The target is 6-pyruvoyl tetrahydropterin synthase from Halobacteria, possibly a single domain of it. Its binding site spans several strands, the loops beside them and short stretches of helix.

Target sequence: MRRGPPSPSSRGAPDPVGCRRTRATEADAARDAVSGGRRSRRRRGGSRGGHAFDRSVRGEPVYTVRVSRRFIAQHFLTVPDPGPEGELHSHRFEVDVAVAGPELNEHDYLVDIDELAGRVDELVDEYADATLNDRPRFEGYNPSVERFARVFCERLLEGIGTDGIETATVTMWEDEAAAASYETAVGE

The starting design, a 68-residue minibinder: MEPPSKEEIYESAYRQIRRYIREYRELLASGMSEEAARYWLTTRILRLLAANPGSIAYEAYREAFRRR

Predicted starting complex, target first:
């Protein structure tokens, strides 16, 4: 499976993600716009696990909440010369969603886990028992496991409250040995 | 995690075909011509029937369209 560049959005303030993302599949990874680009230290680590991951590396506390689901879906890869992967086939996918942040709210929660799990279930219902190539956000893309992890993460964050969350990570397993992850900073 | 069993593939194909039928009806309701909507449905069904293993998907197709 080919590795595409991580497609980091611009993370500014309540940035409309799409505004900044110049076909992030090639633009943001390929260019380091420099006029203020030197301030992009915050993207020094490639995919942006900036806040919660950095705290953990420095020994500062970070809370993480995880939700996992398994489902069956199909895809076919659309690269040139894809071999057998170019034929429609099934996988049992496992999606592992992790959100992380440094503080609990007044009820000692990082996030409402029922809200998080409900959003995960909504997305699973859309992609399960379906051909990914025909599902939202896959038009025009190779439905690699990396792309799926990114699509799932982006749509997850669109549907939940993100107060207190600094980082979200989606890991998508396509079998017992192979997975891809997409990690992004959340908010500011 | 293990690959899907044949029974799981059958059930997943059955649910996918039912979703295609629902989406086909939505395409008609949105104004797509019947000819275009049938082509849309037929190409997706045929792709599913050609999938590996296609014989399991064929059985799901017959059950999903069994008797009007």
């Amino acid at each position: 499976m080919r590795r595409g560049p991580p497609s980091p959005s611009s993370r500014g303030a309540p940035d409309p993600v799409g505004c900044r993302r110049t076909r992030a599949t090639e633009a943001d990874a390929a260019r380091d716009a420099v006029s203020g680009g030197r301030r992009s230290r915050r993207r020094r680590g490639g995919s942006r696990g900036g806040h919660a991951f950095d705290r953990s590396v420095r020994g500062e506390p970070v809370y993480t909440v995880r939700v996992s689901r398994r489902f069956i879906a199909q895809h076919f890869l659309t690269v040139p010369d894809p071999g057998p992967e170019g034929e429609l086939h099934s996988h049992r996918f496992e999606v592992d969603v992790a959100v992380a942040g440094p503080e609990l709210n007044e009820h000692d929660y990082l996030v409402d886990i029922d809200e998080l799990a409900g959003r995960v279930d909504e997305l699973v219902d859309e992609y399960a028992d379906a051909t990914l190539n025909d599902r939202p956000r896959f038009e025009g893309y190779n439905p690699s496991v990396e792309r799926f992890a990114r699509v799932f993460c982006e749509r997850l964050l669109e549907g939940i409250g993100t107060d207190g969350i600094e980082t979200a990570t989606v890991t998508m397993w396509e079998d017992e040995a192979a997975a891809a992850s997409y990690e992004t900073a959340v908010g500011e | 995690m293990e690959p899907p069993s044949k029974e799981e593939i059958y059930e997943s194909a059955y649910r996918q075909i039912r979703r295609y039928i629902r989406e086909y009806r939505e395409l008609l309701a949105s104004g797509m011509s019947e000819e275009a909507a049938r082509y849309w449905l037929t190409t997706r069904i045929l792709r599913l029937l050609a999938a590996n293993p296609g014989s399991i998907a064929y059985e799901a197709y017959r059950e999903a369209f069994r008797r009007r």

Residues numbered above 68 belong to the target, and the rest are the binder's unless stated otherwise. The binder's N-terminal loop lies against R92 and E176, helix 1 runs from I72 past D129 to R135, and helix 2 meets F76, L88 and D134. All structures and outcomes here are computed by a model, and none is measured in an assay. Each trial is compared with the baseline, the best design so far, which is initially the starting design.

Trial 1. Can you tell whether M1A+Q16E improves affinity for the target?

Prediction: No, affinity drops sharply. In the baseline, M1 makes a backbone hydrogen bond with E176, while Q16 in helix 1 packs against D129 and A130 and hydrogen-bonds to T131. The variant cannot be placed reliably. Glutamate would bring a negative charge next to D129, a plausible source of repulsion, though M1A may contribute. Both substitutions are discarded.

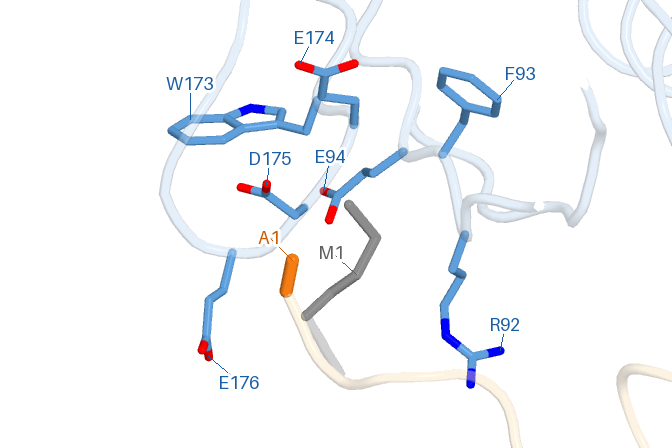
M1A near the target's R92, E94 and E176, with the old side chain in gray, the new one in orange and target residues in blue. Only one of the repeated predictions is pictured each time, with dashes for its possible hydrogen bonds; the text counts only contacts that most of the models share.

Trial 2. Does P4D+R19G cost us anything in binding?

Prediction: Yes, much binding is lost. P4 rests on I72, H91 and R92, and R19 reaches from helix 1 to hydrogen-bond with the backbone of D125, E126 and A128. No dependable pose emerges for the variant. Aspartate probably suits the greasy I72 poorly, while glycine cannot make those side-chain bonds and tends to loosen a helix. The baseline stands.

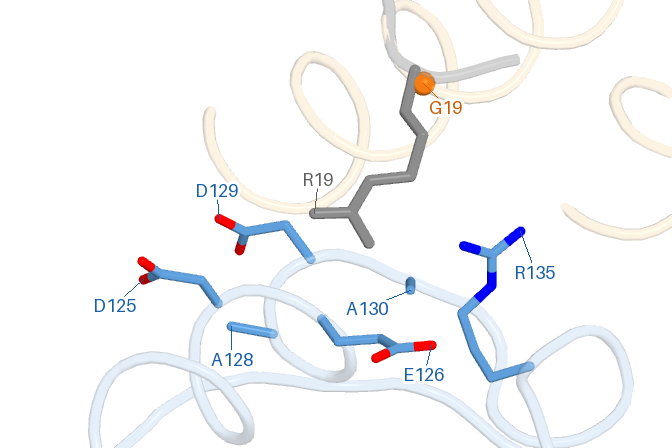
R19G beside the target's D125, E126 and A128.

Trial 3. Will the target be bound less tightly after M1I+L48Y?

Prediction: Yes, less tightly. M1 bonds to E176 through its backbone, which isoleucine could in principle also do, and L48 in helix 2 only grazes Q74 and L88. Tyrosine may be too bulky there, but the variant's placement is uncertain and the old contacts do not settle the cause. Neither substitution is kept.

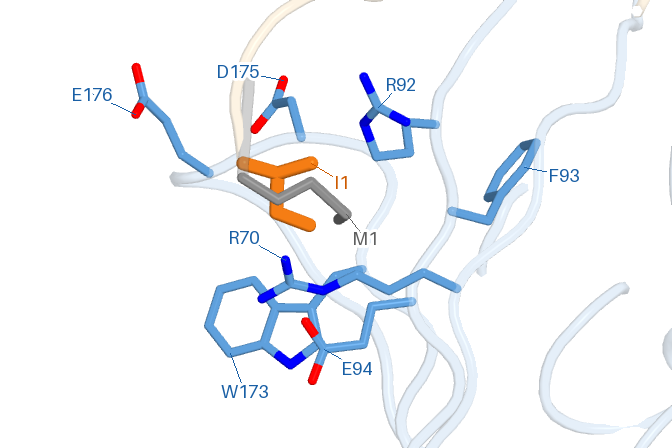
M1I near the target's R92, W173 and E176.

Trial 4. Suppose someone swaps in M1N+E2P. Is that an upgrade for binding?

Prediction: Yes, an upgrade. The pose shifts, and N1 keeps the backbone bond with E176 while adding a hydrogen bond to the R92 backbone and packing against R92 and D175. Asparagine's amide offers polar groups that methionine lacks. P2 retains the backbone bond that E2 makes to R92 and may stiffen the loop. The pair shares the credit and enters the baseline.

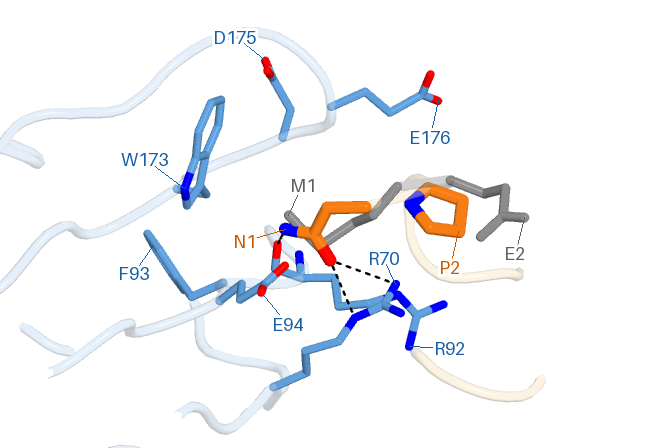
M1N+E2P alongside the target's R92, D175 and E176.

Trial 5. Does E8A+L48I improve affinity for the target?

Prediction: No, affinity falls steeply. E8 in helix 1 packs on I72 and forms a salt bridge with R92, whereas L48 hardly meets the target. The variant has no trustworthy pose. Alanine cannot pair with arginine, making the missing bridge a likely cause, although L48I is not tested alone. The baseline is unchanged.

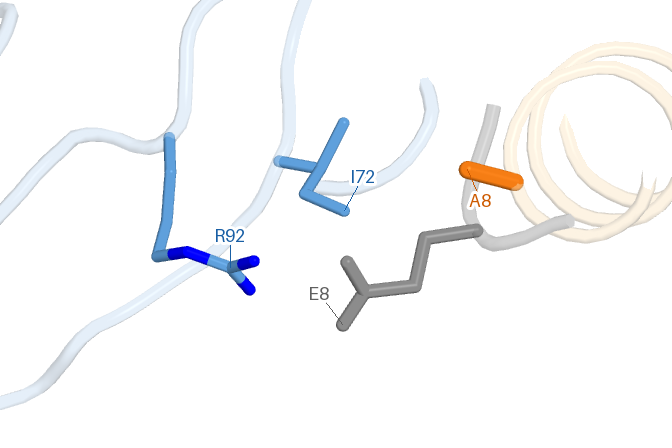
E8A facing the target's I72 and R92.

Trial 6. Is there a cost in binding from Q16L+L48V?

Prediction: No, it gains binding. L16 gives up glutamine's hydrogen bonds to T131 but keeps the packing on D129 and A130 and extends it to Q74. As the pose shifts, V48 settles against L88 and R19 gains contact with A130. Close nonpolar packing may be worth more here than the lost bonds. Both substitutions are carried forward.

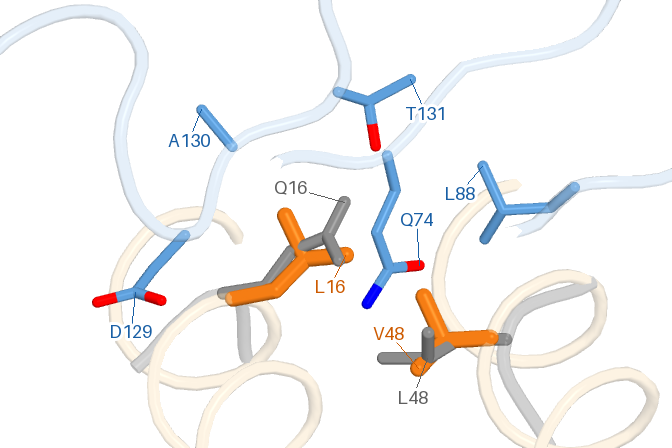
Q16L+L48V with the target's Q74, L88, D129, A130 and T131.

Trial 7. Will the binder hold the target less tightly with E11D+R19Y?

Prediction: Yes, far less tightly. E11 in helix 1 has no persistent target contact, but R19 bonds to three backbone positions and packs on A130. The model finds no convincing placement for the variant. Tyrosine is large, yet cannot mimic arginine's fan of hydrogen-bond donors, which probably matters despite the nearby positive charge of R135. Aspartate may also weaken the helix. Both are dropped.

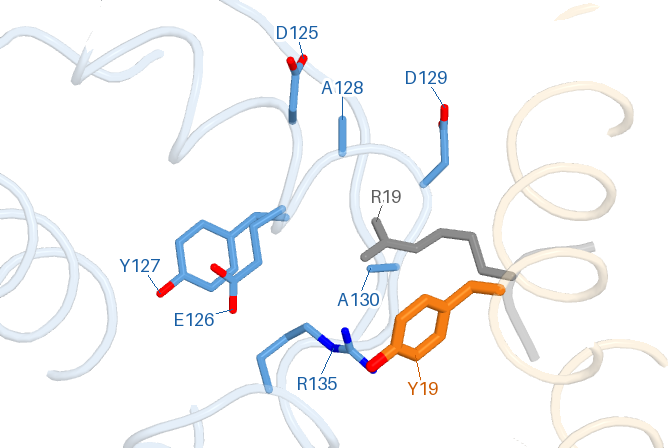
R19Y near the target's D125, E126, A128 and A130.

Trial 8. Would N1M+V48L be an upgrade for binding?

Prediction: No, a large downgrade. These reversions remove the N1 amide, which bonds to the R92 backbone, and enlarge the valine that packs on L88. No reliable pose results. Since M1 and L48 coexist in the starting design, their effect seems to depend on the substitutions around them. N1 and V48 stay.

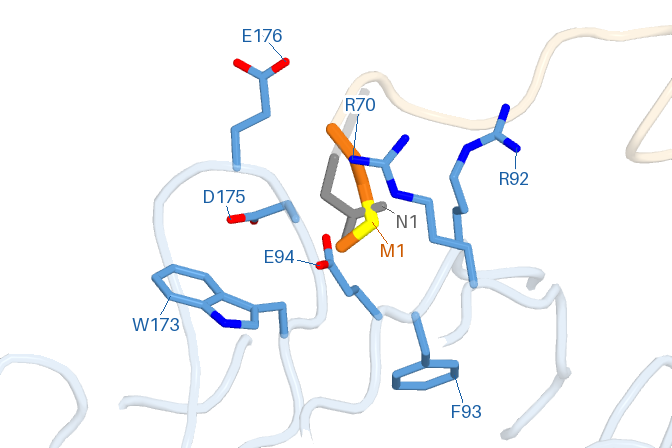
N1M beside the target's R92, E94 and E176.

Trial 9. Can you tell whether E8F+I56T improves affinity?

Prediction: No, affinity drops a long way. The binder adopts a different pose, with F8 packing on I72, S90 and R92 but unable to form the salt bridge. In helix 3, T56 loses the faint contact that I56 has with the target's R3. Aromatic packing appears a poor replacement for the charge pair, though I56T could also disturb the fold. The baseline holds.

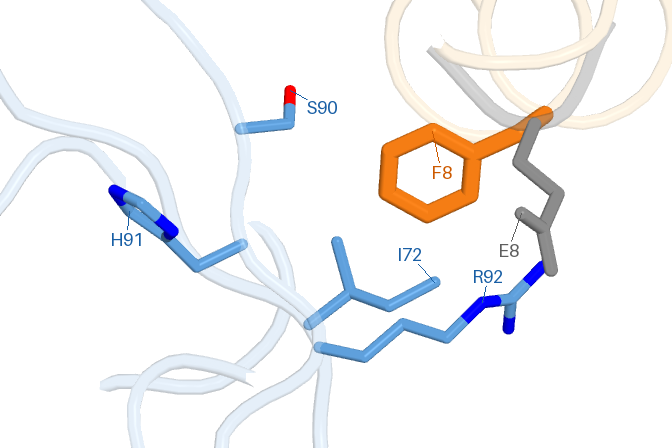
E8F with the target's I72, S90 and R92.

Trial 10. Does P4I+A13N cost us any binding?

Prediction: No, binding is gained. In a shifted pose, I4 packs on I72, S90 and H91, keeping a nonpolar side chain against I72. In helix 1, N13 hydrogen-bonds to Q74, which alanine only brushes. Neighbouring S12 trades its bond to D129 for bonds to Q74 and S90. Either the packing or this polar network could account for the gain, and both substitutions join the baseline.

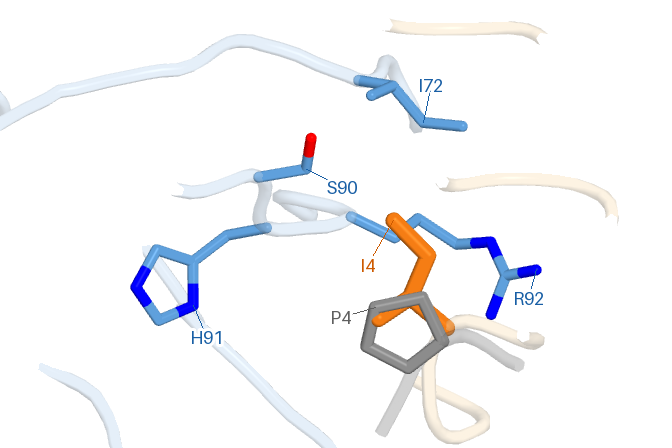
P4I against the target's I72, S90, H91 and R92.

Trial 11. Will the target be bound less tightly after S55P+R67A?

Prediction: No, more tightly. Both positions lie in helix 3, and neither touches the target consistently before or after. Elsewhere, N1 gains packing on W173, and S12 regains its bond to D129 while losing the one to S90. The effect is presumably indirect, perhaps because proline steadies the start of the helix. Both are retained.

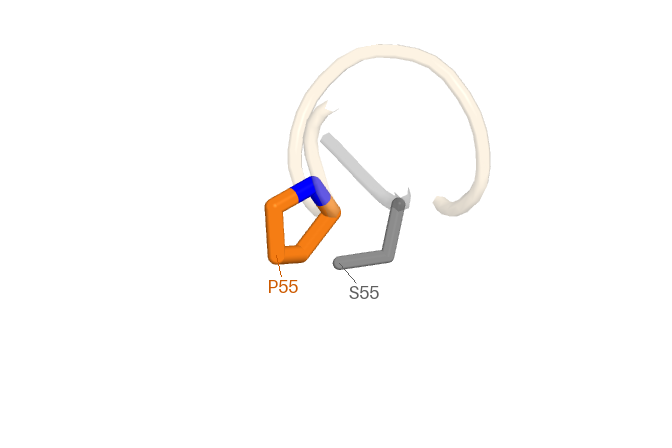
S55P, with no target residue close enough to be drawn.

Trial 12. Suppose I4D+N13L is swapped in. Is that an upgrade?

Prediction: No, a severe downgrade. In this baseline I4 packs on I72, while N13 only skims Q74 and S90. The variant's pose is unresolved. As in trial 2, aspartate puts charge where a nonpolar contact sits, and leucine additionally removes a polar group near Q74 and S90. The baseline remains.

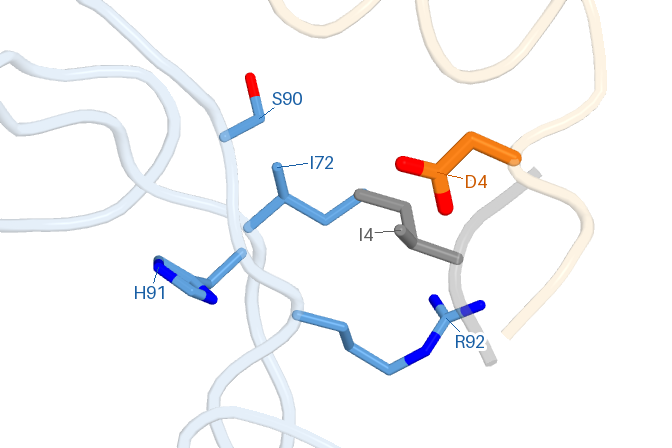
I4D near the target's I72, S90 and H91.

Trial 13. Does P3V+R44T improve this binder's affinity?

Prediction: No, affinity is much lower. P3 makes a backbone hydrogen bond to R92, and R44 in helix 2 packs against D134 and forms a salt bridge with it. The variant cannot be positioned with confidence. Threonine has neither arginine's reach nor its charge, and valine may relax the N-terminal loop, so either could be responsible. Neither is adopted.

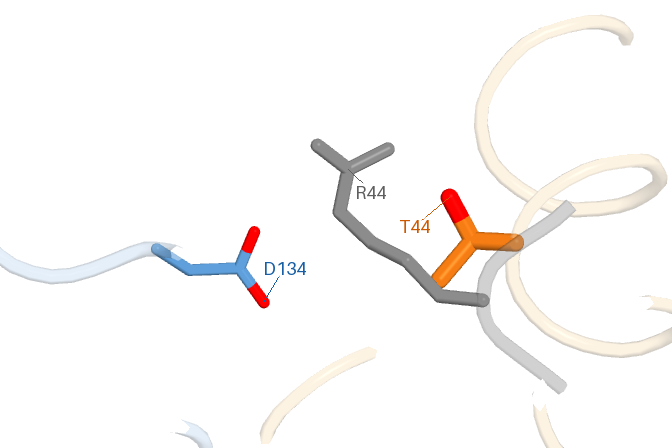
R44T opposite the target's D134.

Trial 14. Do we pay anything in binding for I4D+R19S?

Prediction: Yes, a great deal of binding is lost. The binder takes up another pose, in which neither D4 nor S19 has a lasting target contact. Gone are the packing of I4 on I72 and the bonds from R19 to the backbone of D125, E126 and A128, which serine is probably too short to reach. Both positions keep their baseline residues.

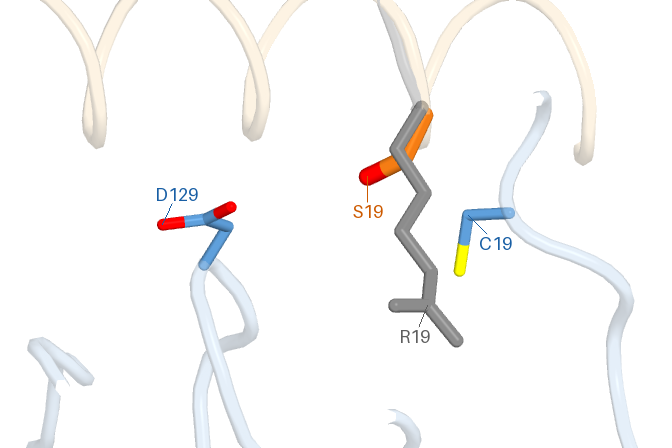
R19S with the target's C19 and D129.

Trial 15. Will S12T+L16M leave the target less tightly bound?

Prediction: Yes, much less tightly. T12 keeps the packing on I72 and the bond to D129 but loses the bond to Q74, while M16 touches the same residues as leucine. The pose shifts, and although I4 gains packing on S90, N1 loses contact with E94, W173 and the D175 backbone. Threonine's extra methyl or methionine's longer chain may nudge helix 1 out of place. The pair is set aside.

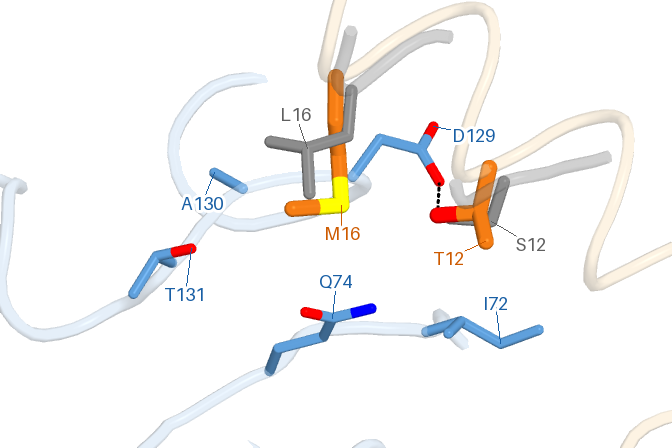
L16M+S12T beside the target's I72, Q74, D129 and A130.

Trial 16. If someone swaps in E8R+A51T, is binding upgraded?

Prediction: No, it is heavily downgraded. E8 pairs with R92, and A51 in helix 2 packs on L88. No credible pose is found for the variant. Arginine would set positive charge against positive charge, and threonine may crowd L88. All three replacements of E8 remove its negative charge and fare badly, though each has a companion substitution. The baseline is kept.

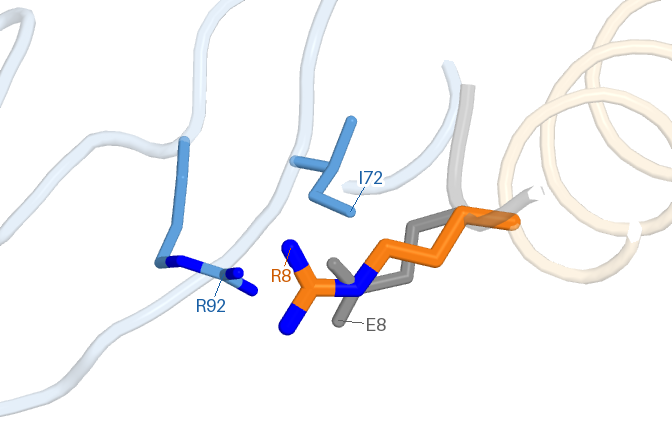
E8R next to the target's I72 and R92.

Trial 17. Can you tell whether N52L+G54P improves affinity?

Prediction: Yes, affinity improves. Position 52 lies in the loop before helix 3 and position 54 at that helix's start, and neither has a regular target contact in either design. The contacts therefore do not explain the gain, although replacing flexible glycine with proline might stiffen the turn. Both substitutions are kept.

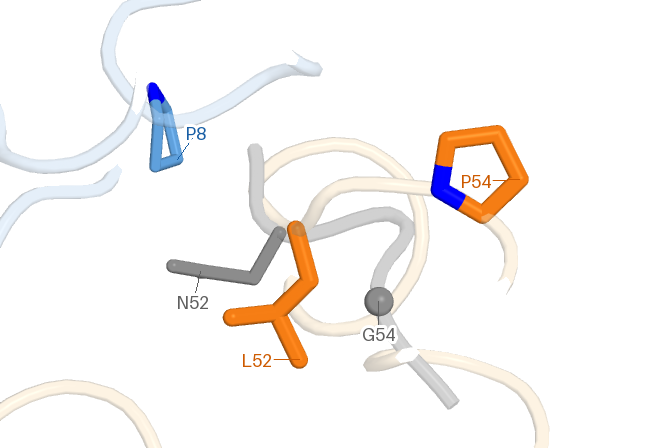
N52L+G54P with the target's P8.

The design from trial 17 is the best overall, with a confidently modelled interface and much stronger predicted binding than the start. It carries M1N+E2P+P4I+A13N+Q16L+L48V+N52L+G54P+S55P+R67A.

Final sequence: NPPISKEEIYESNYRLIRRYIREYRELLASGMSEEAARYWLTTRILRVLAALPPPIAYEAYREAFRAR

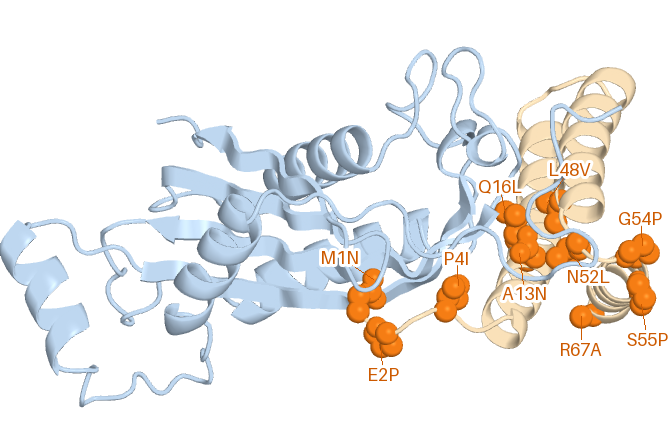
The final complex, with the target in pale blue, the binder in pale orange and side chains that differ from the start as orange spheres.

Because every trial pairs two substitutions, what this target wants at any one position is an inference. In the N-terminal loop, the predictions favor asparagine at 1 for hydrogen bonds to the R92 and D175 backbones, prolines at 2 and 3 presenting their own backbone to R92, and nonpolar isoleucine at 4 against I72.

Along helix 1, they favor glutamate at 8 to pair with R92, a small serine at 12 for Q74 and D129, polar asparagine at 13 near Q74 and S90, and leucine at 16 over Q74, D129 and A130. Arginine at 19 supplies the reach and donors for the backbone of D125, E126 and A128. R15, Y20 and E23 bond to D129, T131/D134 and R135 respectively, but are never varied. In helix 2, the favored arrangement has arginine at 44 paired with D134, the untested R47 on F76 and L88, and compact V48 and A51 against L88. Prolines at the start of helix 3 accompany predicted gains without steady target contact.

The predictions argue against negative charge at 4 or 16, losing the negative charge at 8, and replacing arginine at 19 or 44. They also counsel caution with larger side chains at 12, 48 and 51, where the fit appears to be close.